Tuning an antibody Fv against a bacterial DUF1801 protein

The target was a bacterial protein containing a DUF1801 domain, and the sequence used may represent just one domain of it. The site was a mostly helical surface with a short connecting loop, where hydrophobic side chains lay among charged and polar ones. Every structure and outcome here reflects a computer model's reading of the interface, and none was measured at the bench.

Target sequence: MKSVEVDKYLADLDPDRKAALETIRSLIFDTIPGVVETMKYRMPTYELEDVVCAVASQKHYMSLYMDTFLVEKYRSTLGNLDIGKSCIRFKRINDLPLNIVKKILVETVKRKGRA

Starting Fv: VH: QVQLQQSGAELVKPGASVKISCKASGVTFTKYTYNWVKQRPGKGLEWIGQINLRYRYINYNGKFKGKATLTADKSSSTAYMQLSSLSSEDSAVYFCARGTRPDSLSTMGYWGQGTSVTVSS VL: DIQMTQTTSSLSASLGDRVTISCRASQDLDGDLNWYQQKPDGTVKLLIYYASKLQSGVPSRFSGSGSGTDYSLTISNLEQEDIATYFCQQGFSNVLTFGGGTKLEIK

Modelled complex:
Amino acid sequence: MKSVEVDKYLADLDPDRKAALETIRSLIFDTIPGVVETMKYRMPTYELEDVVCAVASQKHYMSLYMDTFLVEKYRSTLGNLDIGKSCIRFKRINDLPLNIVKKILVETVKRKGRA
Amino acid sequence: QVQLQQSGAELVKPGASVKISCKASGVTFTKYTYNWVKQRPGKGLEWIGQINLRYRYINYNGKFKGKATLTADKSSSTAYMQLSSLSSEDSAVYFCARGTRPDSLSTMGYWGQGTSVTVSS
Amino acid sequence: DIQMTQTTSSLSASLGDRVTISCRASQDLDGDLNWYQQKPDGTVKLLIYYASKLQSGVPSRFSGSGSGTDYSLTISNLEQEDIATYFCQQGFSNVLTFGGGTKLEIK
């Protein structure tokens, strides 16, 4: 279920940032039926019982926050992106390999379901 | 019934450009990913890239950046690939292929018939 | 890029045989491996996805197995229509890559 608060967050972004985050939003809802969208820590956050991921538009880039273990597992496939411990930073949506993002989302959900 | 109809064979000169089309029918065009694949005799299959209008997303094999440009037209349900600065290495059969499901980015479930491009001096 | 190797480039078998085609990846694919059939007329079809899942409409005599870096396509009870070239393809990385293909001929 899409959050009105996230809608307001996205509406205030520059067109390129809004389009990028809308793409990620669509991928998350397509990948994880039943995911809950909220505004936590002033950013769009996606949860089943615990946080699955979050996304933010920062001053100079966008950040996608994901499971620490899985970001490390896929680090070599994420190209030249600036990768933190649990954070994937990108400037344009086409720099972000969406097939890898989808794999991380799927595996995050599977790990949580097993726990 | 998913069908991908590609444009006909092309005979072109070195240095020219060619644009290949892939018309989809039987499905909502914008929900799926359209991939392009090159096949030279004896070299097998090479993935060129993919485009998805729902995600406003284009992903290229780095080998084909600058060579291939992927576009799509919602109104005609057609994906396009343009090849520029053609050389003999570009002579091949080119396939378009659609993802199996709307969110499939790694699996090519349905394929067009292929388009032969011949670059001759 | 992930390199995909099909060591056997061509293979001959008799009708009714059980045939196994191998594919090896340069790194662990976590099961993200697909198989395609290309008929002599050039048409290409997806057979198997995610290592072992059968695509809709594909005969059950086709099966896939494997994990990690090693994968196989098995055709049981070989039929005349199975004359084709078979390609593996990894979906693990952001650059999709194919094996070199294995051409299957019937004696």
């Amino acid at each position: 279920m899409k959050s009105v608060e996230v809608d307001k967050y996205l509406a205030d972004l520059d067109p390129d940032r809004k389009a990028a985050l809308e793409t990620i939003r669509s991928l998350i809802f397509d990948t994880i039926p039943g995911v809950v969208e909220t505004m936590k820590y002033r950013m769009p956050t996606y949860e089943l019982e615990d946080v699955v991921c979050a996304v933010a538009s920062q001053k100079h880039y966008m950040s996608l926050y994901m499971d620490t273990f899985l970001v490390e597992k896929y680090r070599s496939t994420l190209g030249n992106l600036d990768i933190g411990k649990s954070c994937i930073r990108f400037k344009r949506i086409n720099d972000l390999p969406l097939n890898i993002v989808k794999k991380i989302l799927v595996e995050t959900v599977k790990r949580k379901g097993r726990a | 019934q998913v069908q991908l109809q590609q444009s006909g064979a092309e005979l072109v000169k070195p240095g020219a450009s060619v644009k290949i089309s892939c018309k989809a029918s039987g499905v909502t065009f914008t929900k799926y990913t359209y991939n392009w694949v090159k096949q030279r005799p004896g070299k097998g299959l090479e993935w060129i890239g993919q485009i998805n209008l729902r995600y406003r997303y284009i992903n290229y094999n780095g080998k084909f950046k600058g060579k291939a440009t992927l576009t799509a037209d919602k109104s005609s349900s057609t994906a396009y690939m343009q090849l520029s600065s053609l050389s003999s290495e570009d002579s091949a059969v080119y396939f378009c292929a659609r993802g199996t499901r709307p969110d499939s980015l790694s699996t090519m479930g349905y394929w067009g018939q292929g388009t032969s491009v011949t670059v001759s001096s | 890029d992930i390199q995909m190797t099909q060591t056997t480039s061509s293979l001959s078998a008799s009708l009714g045989d059980r045939v196994t085609i191998s594919c090896r990846a340069s790194q662990d694919l976590d099961g993200d491996l697909n198989w395609y059939q290309q008929k002599p007329d050039g048409t290409v079809k997806l057979l198997i996805y995610y290592a072992s899942k059968l695509q809709s409409g594909v005969p059950s005599r086709f099966s896939g197995s494997g994990s990690g870096t090693d994968y196989s396509l098995t055709i049981s009870n070989l039929e005349q229509e199975d004359i084709a070239t078979y390609f593996c393809q990894q979906g693990f990385s952001n650059v999709l890559t194919f094996g070199g293909g294995t051409k299957l001929e019937i004696k």

Numbering runs sequentially along each chain and follows no antibody convention. Binder residues are marked VH or VL. At the start, CDR-H2 lay along the target's Thr23, Leu27 and Asp30 and reached its Asn94 and Leu98. CDR-H3 met the target's Leu98, Asn99 and Lys102, while the VL loops covered its Lys73, Tyr74, Thr77, Pro97 and Lys103. This Fv was the first working design.

The first trial made the substitution VH Y57V in CDR-H2, where the tyrosine had rested on the target's Leu98 and hydrogen bonded to its backbone. Predicted affinity was essentially unchanged, and the working design stayed as it was. The valine packed against the target's Ile93 and Leu98, but the tyrosine's hydrogen bond was gone, as was the backbone bond from VH Ile58 to the target's Asn94. The added hydrophobic contact may have offset those losses.

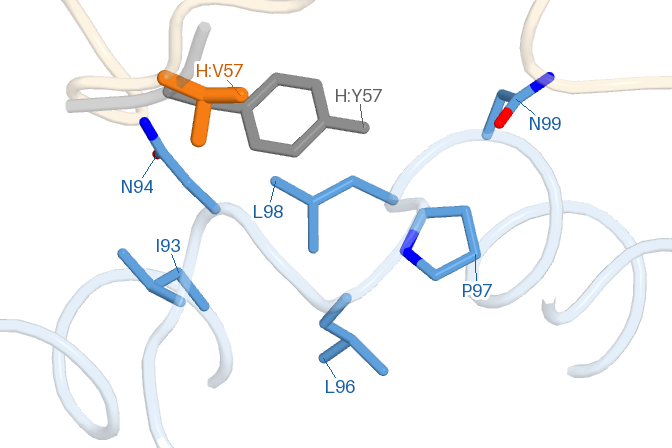
VH Y57V beside the target's Ile93 and Leu98, with the old side chain in gray, the new one in orange and target residues in blue. Dashes in these pictures mark polar contacts in a single prediction; only those that persist from model to model count as bonds in the text.

Trial 2 combined VH Y57F with VL D30V and S93T. VH Tyr57 had sat on the target's Leu98, VL Asp30 had formed a salt bridge with its Lys73, and VL Ser93 had made a backbone hydrogen bond to its Asn99. The variant was predicted to bind far more weakly and was dropped. It could not be placed reliably on the target, so there were no new contacts to read and no way to apportion the loss.

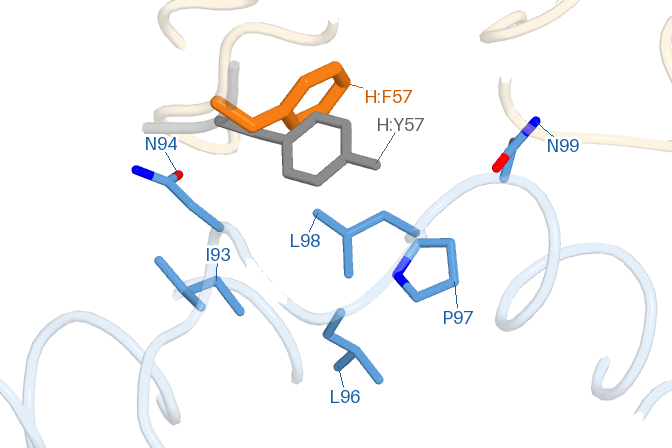
VH Y57F with the target's stretch from Ile93 to Asn99.

Trial 3 tested VL L96S, at a CDR-L3 leucine that had no consistent contact with the target. The predicted effect was strongly negative, and the binding mode became uncertain. Target contacts do not explain this. A leucine here commonly lies between VH and VL, so a small polar replacement may have removed support for the binding loops.

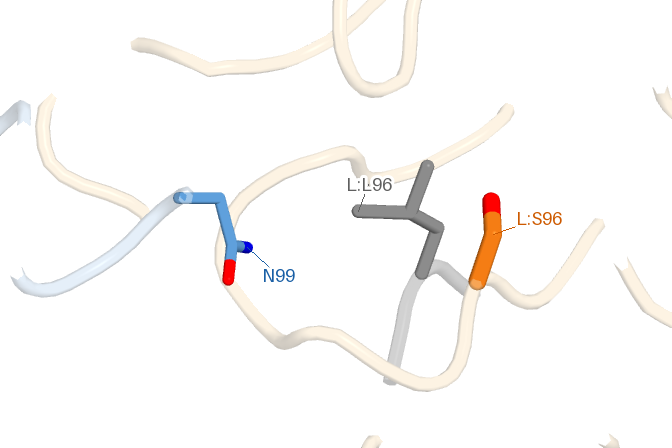
VL L96S near the target's Asn99.

In trial 4, VL D30W replaced the CDR-L1 aspartate that paired with the target's Lys73 but also lay near the like charge of its Glu107. The variant was about as good a predicted binder as the working design and was not adopted. The tryptophan leaned against Lys73. That packing, with relief from the repulsion, plausibly made up for the salt bridge.

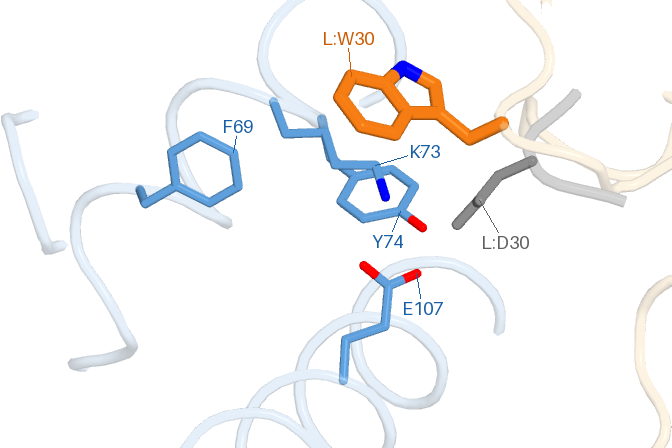
VL D30W among the target's Phe69, Lys73, Tyr74 and Glu107.

Trial 5 brought together VH Y55M, I58L and L105G. VH Tyr55 had lain across the target's Thr23, Ser26, Leu27 and Leu98, hydrogen bonding to its Asp30 and, through the backbone, to Thr23. VH Ile58 had made its backbone bond to the target's Asn94, and VH Leu105 had covered the target's Leu98 and Asn99. Predicted affinity was much lower, and no dependable complex emerged. Losing an aromatic ring and a whole leucine side chain probably stripped away central packing, though the substitutions could not be separated.

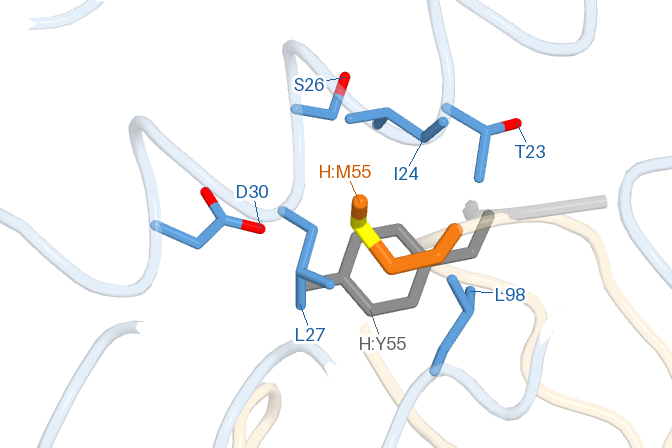
VH Y55M, laid onto the earlier design's pose, with the target's Thr23, Ser26, Leu27, Asp30 and Leu98.

Trial 6 made VH L105T alone, changing the CDR-H3 leucine that touched the target's Leu98 and Asn99. This variant was expected to be a much weaker binder, and its position on the target was unresolved. Threonine is shorter and more polar than leucine, which suggests that the position needed enough hydrophobic reach to cover Leu98.

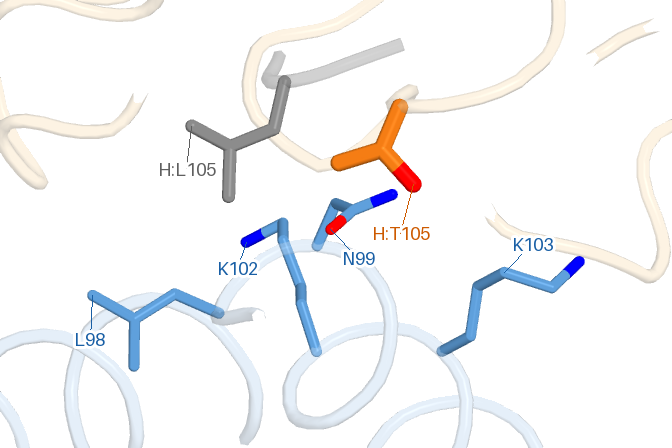
VH L105T facing the target's Leu98, Asn99, Lys102 and Lys103.

Trial 7 joined VH Y57F to VH D103G and S106G. Besides the tyrosine on the target's Leu98, this changed an aspartate that lay against the target's Lys102 in a salt bridge, and a serine that only grazed its Asn99 and Lys103. The result was a far poorer predicted binder, with no trustworthy geometry. The missing charge pair, a more flexible CDR-H3 and the phenylalanine could each have contributed.

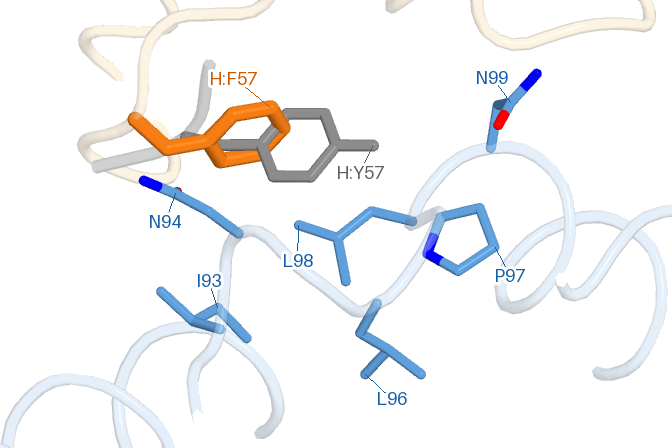
VH Y57F against the target's Ile93, Asn94, Leu96, Pro97, Leu98 and Asn99.

Trial 8 comprised VH R56K, VH L105Y and VL D30R. VH Arg56 had paired with the target's Glu22, VH Leu105 had packed against its Leu98 and Asn99, and VL Asp30 had paired with its Lys73. The predicted effect was large and negative, and the Fv found no convincing placement. An arginine facing Lys73 might have been repelled, and a tyrosine hydroxyl might have been awkward to bury near Leu98, but neither was tested alone.

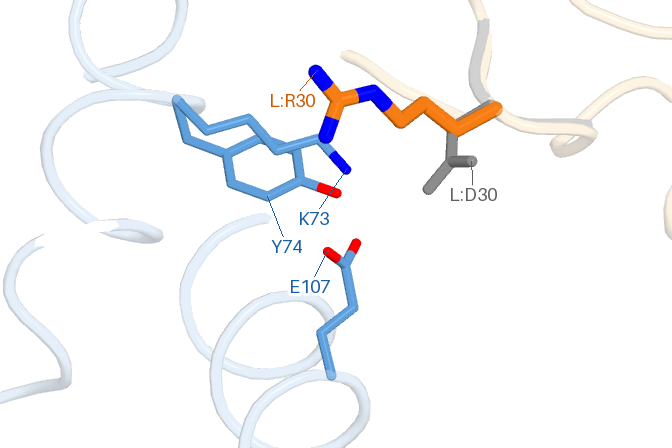
VL D30R, laid onto the earlier design's pose, with the target's Lys73, Tyr74 and Glu107.

In trial 9, VH L105Y came with VL F92E and N94V. The leucine had met the target's Leu98 and Asn99, while in CDR-L3, VL Phe92 had lain on the target's Tyr74 and Thr77 and VL Asn94 on its Pro97. The variant was predicted to bind much more weakly, leaving no interface firm enough to inspect. Putting a carboxylate where a ring had packed was one plausible cost among several. The starting Fv remained the working design.

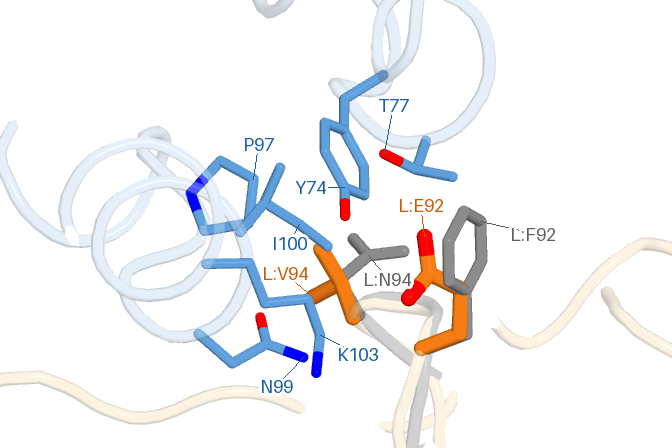
VL F92E and N94V, laid onto the earlier design's pose, near the target's Tyr74, Thr77 and Pro97.

Trial 10 tried VH L105F on its own, again at the leucine over the target's Leu98 and Asn99. Predicted affinity was far higher, and the variant became the working design. The phenylalanine kept those contacts and extended to the target's Leu27 and Lys102. The larger nonpolar ring probably filled space that leucine had left open, consistent with the loss on shortening to threonine. Tyrosine has the same ring, so either its hydroxyl or the accompanying substitutions presumably undid trials 8 and 9.

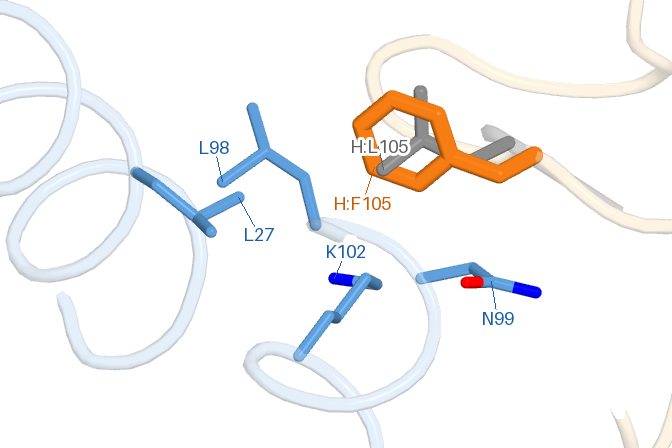
VH L105F with the target's Leu27, Leu98, Asn99 and Lys102.

Trial 11 added VH I58S with VL F92V and N94H. The old residues had supplied, respectively, the backbone bond to the target's Asn94, the packing on its Tyr74 and Thr77, and the contact with its Pro97. This was a poorer predicted binder and was set aside. The serine kept the backbone bond and added a side-chain bond to the same asparagine. The histidine packed against the target's Thr77 and Pro97 and bonded to the Thr77 backbone. The valine, however, merely brushed the target's Thr77, Ile100 and Lys103, so the lost aromatic packing may have outweighed the new polar contacts.

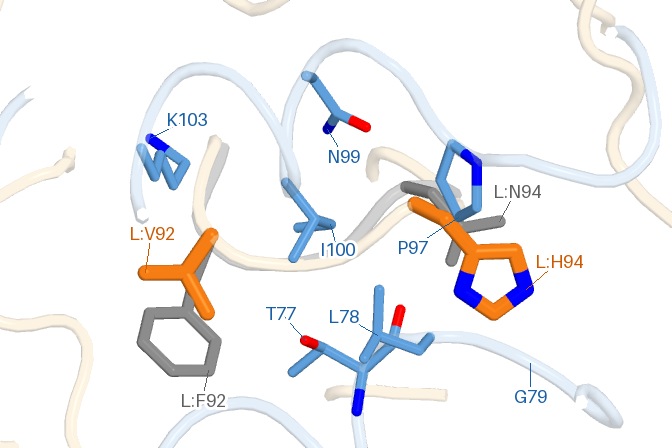
VL N94H and F92V near the target's Thr77, Pro97, Ile100 and Lys103.

Trial 12 combined VH Y55F and I58Q with VL F92N. VH Tyr55 had spanned the target's Thr23, Ser26, Leu27 and Leu98 and bonded to its Asp30, VH Ile58 had held its Asn94, and VL Phe92 had covered its Tyr74 and Thr77. The predicted effect was negative, so the working design stood. VH Phe55 stayed on the helix but lost the target's Asp30 and Leu98. The glutamine preserved the backbone bond, and VL Asn92 instead packed against and bonded to the target's Lys103.

Elsewhere, VH Asp103, VH Ser106 and VL Asp30 gained hydrogen bonds to the target's Lys102, Asn99 and Tyr74, respectively. Against that, VH Phe105 lost contact with Lys102, and VL Gly91 lost its backbone bond to Lys103. Once more, new hydrogen bonds apparently failed to repay lost packing.

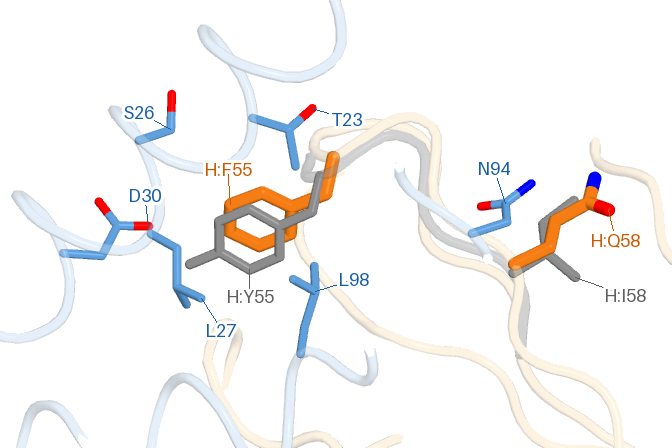
VH Y55F and I58Q with the target's Thr23, Ser26, Leu27, Asp30, Asn94 and Leu98.

Trial 13 isolated VH Y57F. In the working design, the tyrosine lay on the target's Pro97 and Leu98 and bonded to the Leu98 backbone. The variant was expected to be a far weaker binder and was discarded. The phenylalanine touched only Leu98. Although VH Asp103 gained a backbone bond to the target's Lys102, VH Tyr55 and VH Ile58 lost theirs to its Thr23 and Asn94, as if CDR-H2 had shifted. The missing hydroxyl cannot be the whole story, since valine had been tolerated in the starting Fv. Perhaps the ring needed a polar anchor, whereas the small valine could compensate against the target's Ile93.

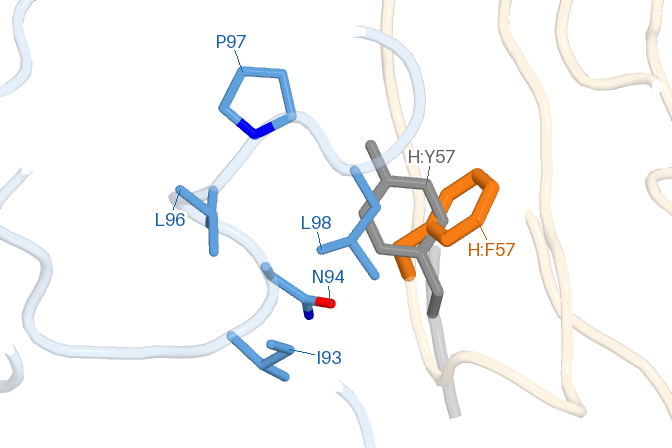
VH Y57F beside the target's Ile93, Asn94, Leu96, Pro97 and Leu98.

Trial 14 made VL D30E, lengthening the acid that paired with the target's Lys73 near its Glu107. Predicted affinity was lower, and the aspartate was retained. The glutamate kept the salt bridge and also packed against Lys73, so the contacts do not account for the decline. With the neutral tryptophan result, this suggested that the salt bridge was a poor guide to what this position contributed.

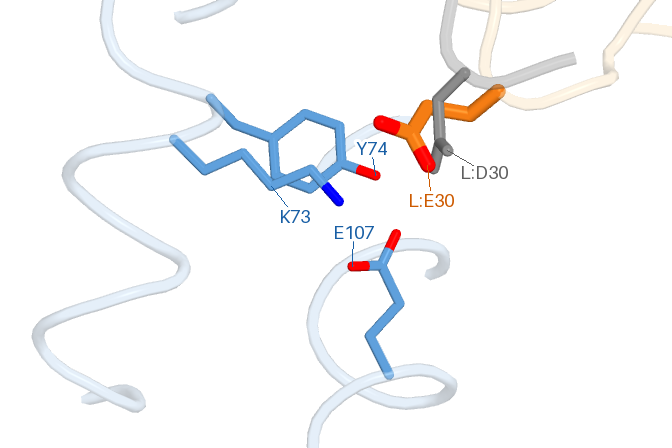
VL D30E with the target's Lys73, Tyr74 and Glu107.

Trial 15 grouped VH Y57H and S106T with VL D32Y. VH Tyr57 had contacted the target's Pro97 and Leu98, VH Ser106 had scarcely reached its Lys103, and VL Asp32 had formed a salt bridge with that lysine. The variant was predicted to bind more tightly and became the working design. The histidine hydrogen bonded to the backbone of the target's Ile93 and Leu96 while packing against Ile93 and Leu98. VL Tyr32 lay against Lys103, the threonine stayed marginal, and VH Asp103 gained a backbone bond to the target's Lys102. Histidine seemed to unite polar anchoring with the Ile93 contact seen for valine, and aromatic rings can pack well along a lysine. Still, the gain belonged to the group, since none was tried alone.

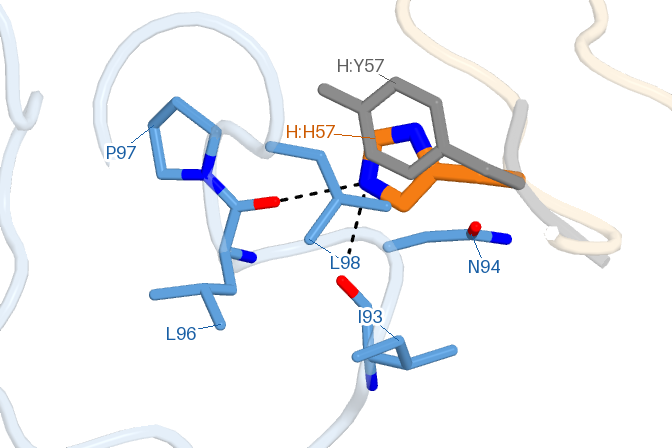
VH Y57H with the target's Ile93, Asn94, Leu96, Pro97 and Leu98.

Trial 16 introduced VH Y55R, F105M and T106G. The tyrosine had covered the target's Thr23, Ser26, Leu27, Asp30 and Leu98, with hydrogen bonds to Thr23 and Asp30. The phenylalanine had met the target's Leu27, Leu98, Asn99 and Lys102, and the threonine had lightly touched its Asn99 and Lys103. The predicted effect was sharply negative, no settled pose remained, and the variant was dropped. Exchanging both rings over Leu27 and Leu98 for flexible chains probably undermined the hydrophobic center, though the glycine may also have mattered.

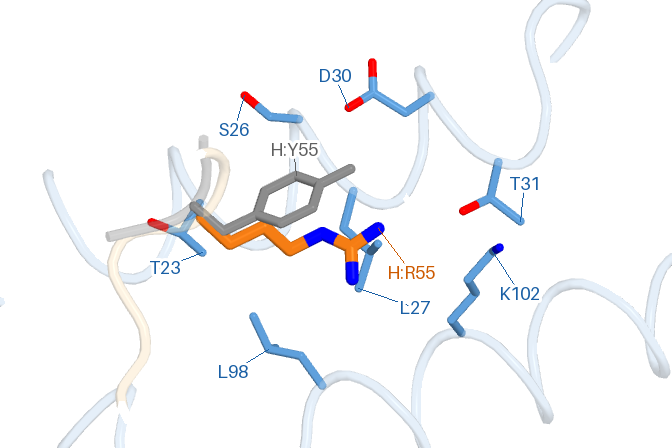
VH Y55R, laid onto the earlier design's pose, near the target's Thr23, Ser26, Leu27, Asp30 and Leu98.

The best design overall was that of trial 15, carrying VH Y57H, L105F and S106T and VL D32Y. It was expected to be a much stronger binder than the starting Fv, and its interface was modelled with confidence.

Final Fv: VH: QVQLQQSGAELVKPGASVKISCKASGVTFTKYTYNWVKQRPGKGLEWIGQINLRYRHINYNGKFKGKATLTADKSSSTAYMQLSSLSSEDSAVYFCARGTRPDSFTTMGYWGQGTSVTVSS VL: DIQMTQTTSSLSASLGDRVTISCRASQDLDGYLNWYQQKPDGTVKLLIYYASKLQSGVPSRFSGSGSGTDYSLTISNLEQEDIATYFCQQGFSNVLTFGGGTKLEIK

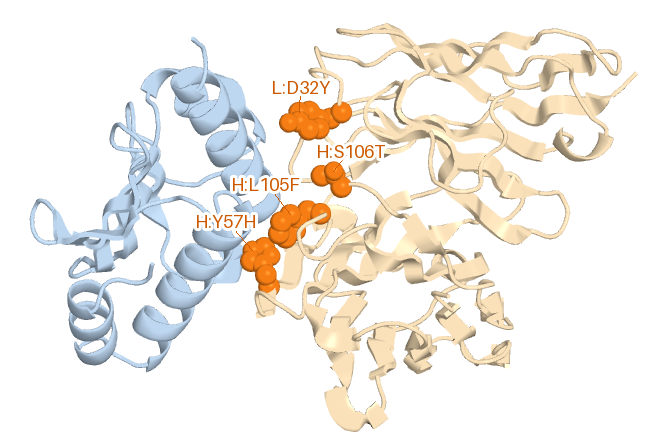
The whole final complex, with the target in pale blue, the binder in pale orange and the side chains that differ from the start as orange spheres.

For this target, the predictions favored aromatic cover over its Leu27 and Leu98. Phenylalanine at VH 105 had the clearest support, alongside a tyrosine at VH 55 that also bonded to the target's Asp30. VH 57 appeared to suit a side chain that could bond to the target's backbone around Leu96 or pack on its Ile93, and histidine did both. On weaker evidence from grouped substitutions, the predictions favored phenylalanine at VL 92 over the target's Tyr74 and Thr77, and tyrosine at VL 32 along its Lys103. The best design also retained salt bridges from VH Arg54 to the target's Asp30 and from VH Asp103 to its Lys102, though neither was tested in isolation.

The predictions argued against a short polar residue at VH 105, phenylalanine at VH 57, glutamate at VL 30 and serine in place of VL Leu96, even though that leucine made no steady contact with the target. Every variant that put glycine into CDR-H3 also fared badly, always in company with other substitutions. Overall, the predictions favored keeping the central packing and its anchoring hydrogen bonds over trading them for extra polar contacts at the edge.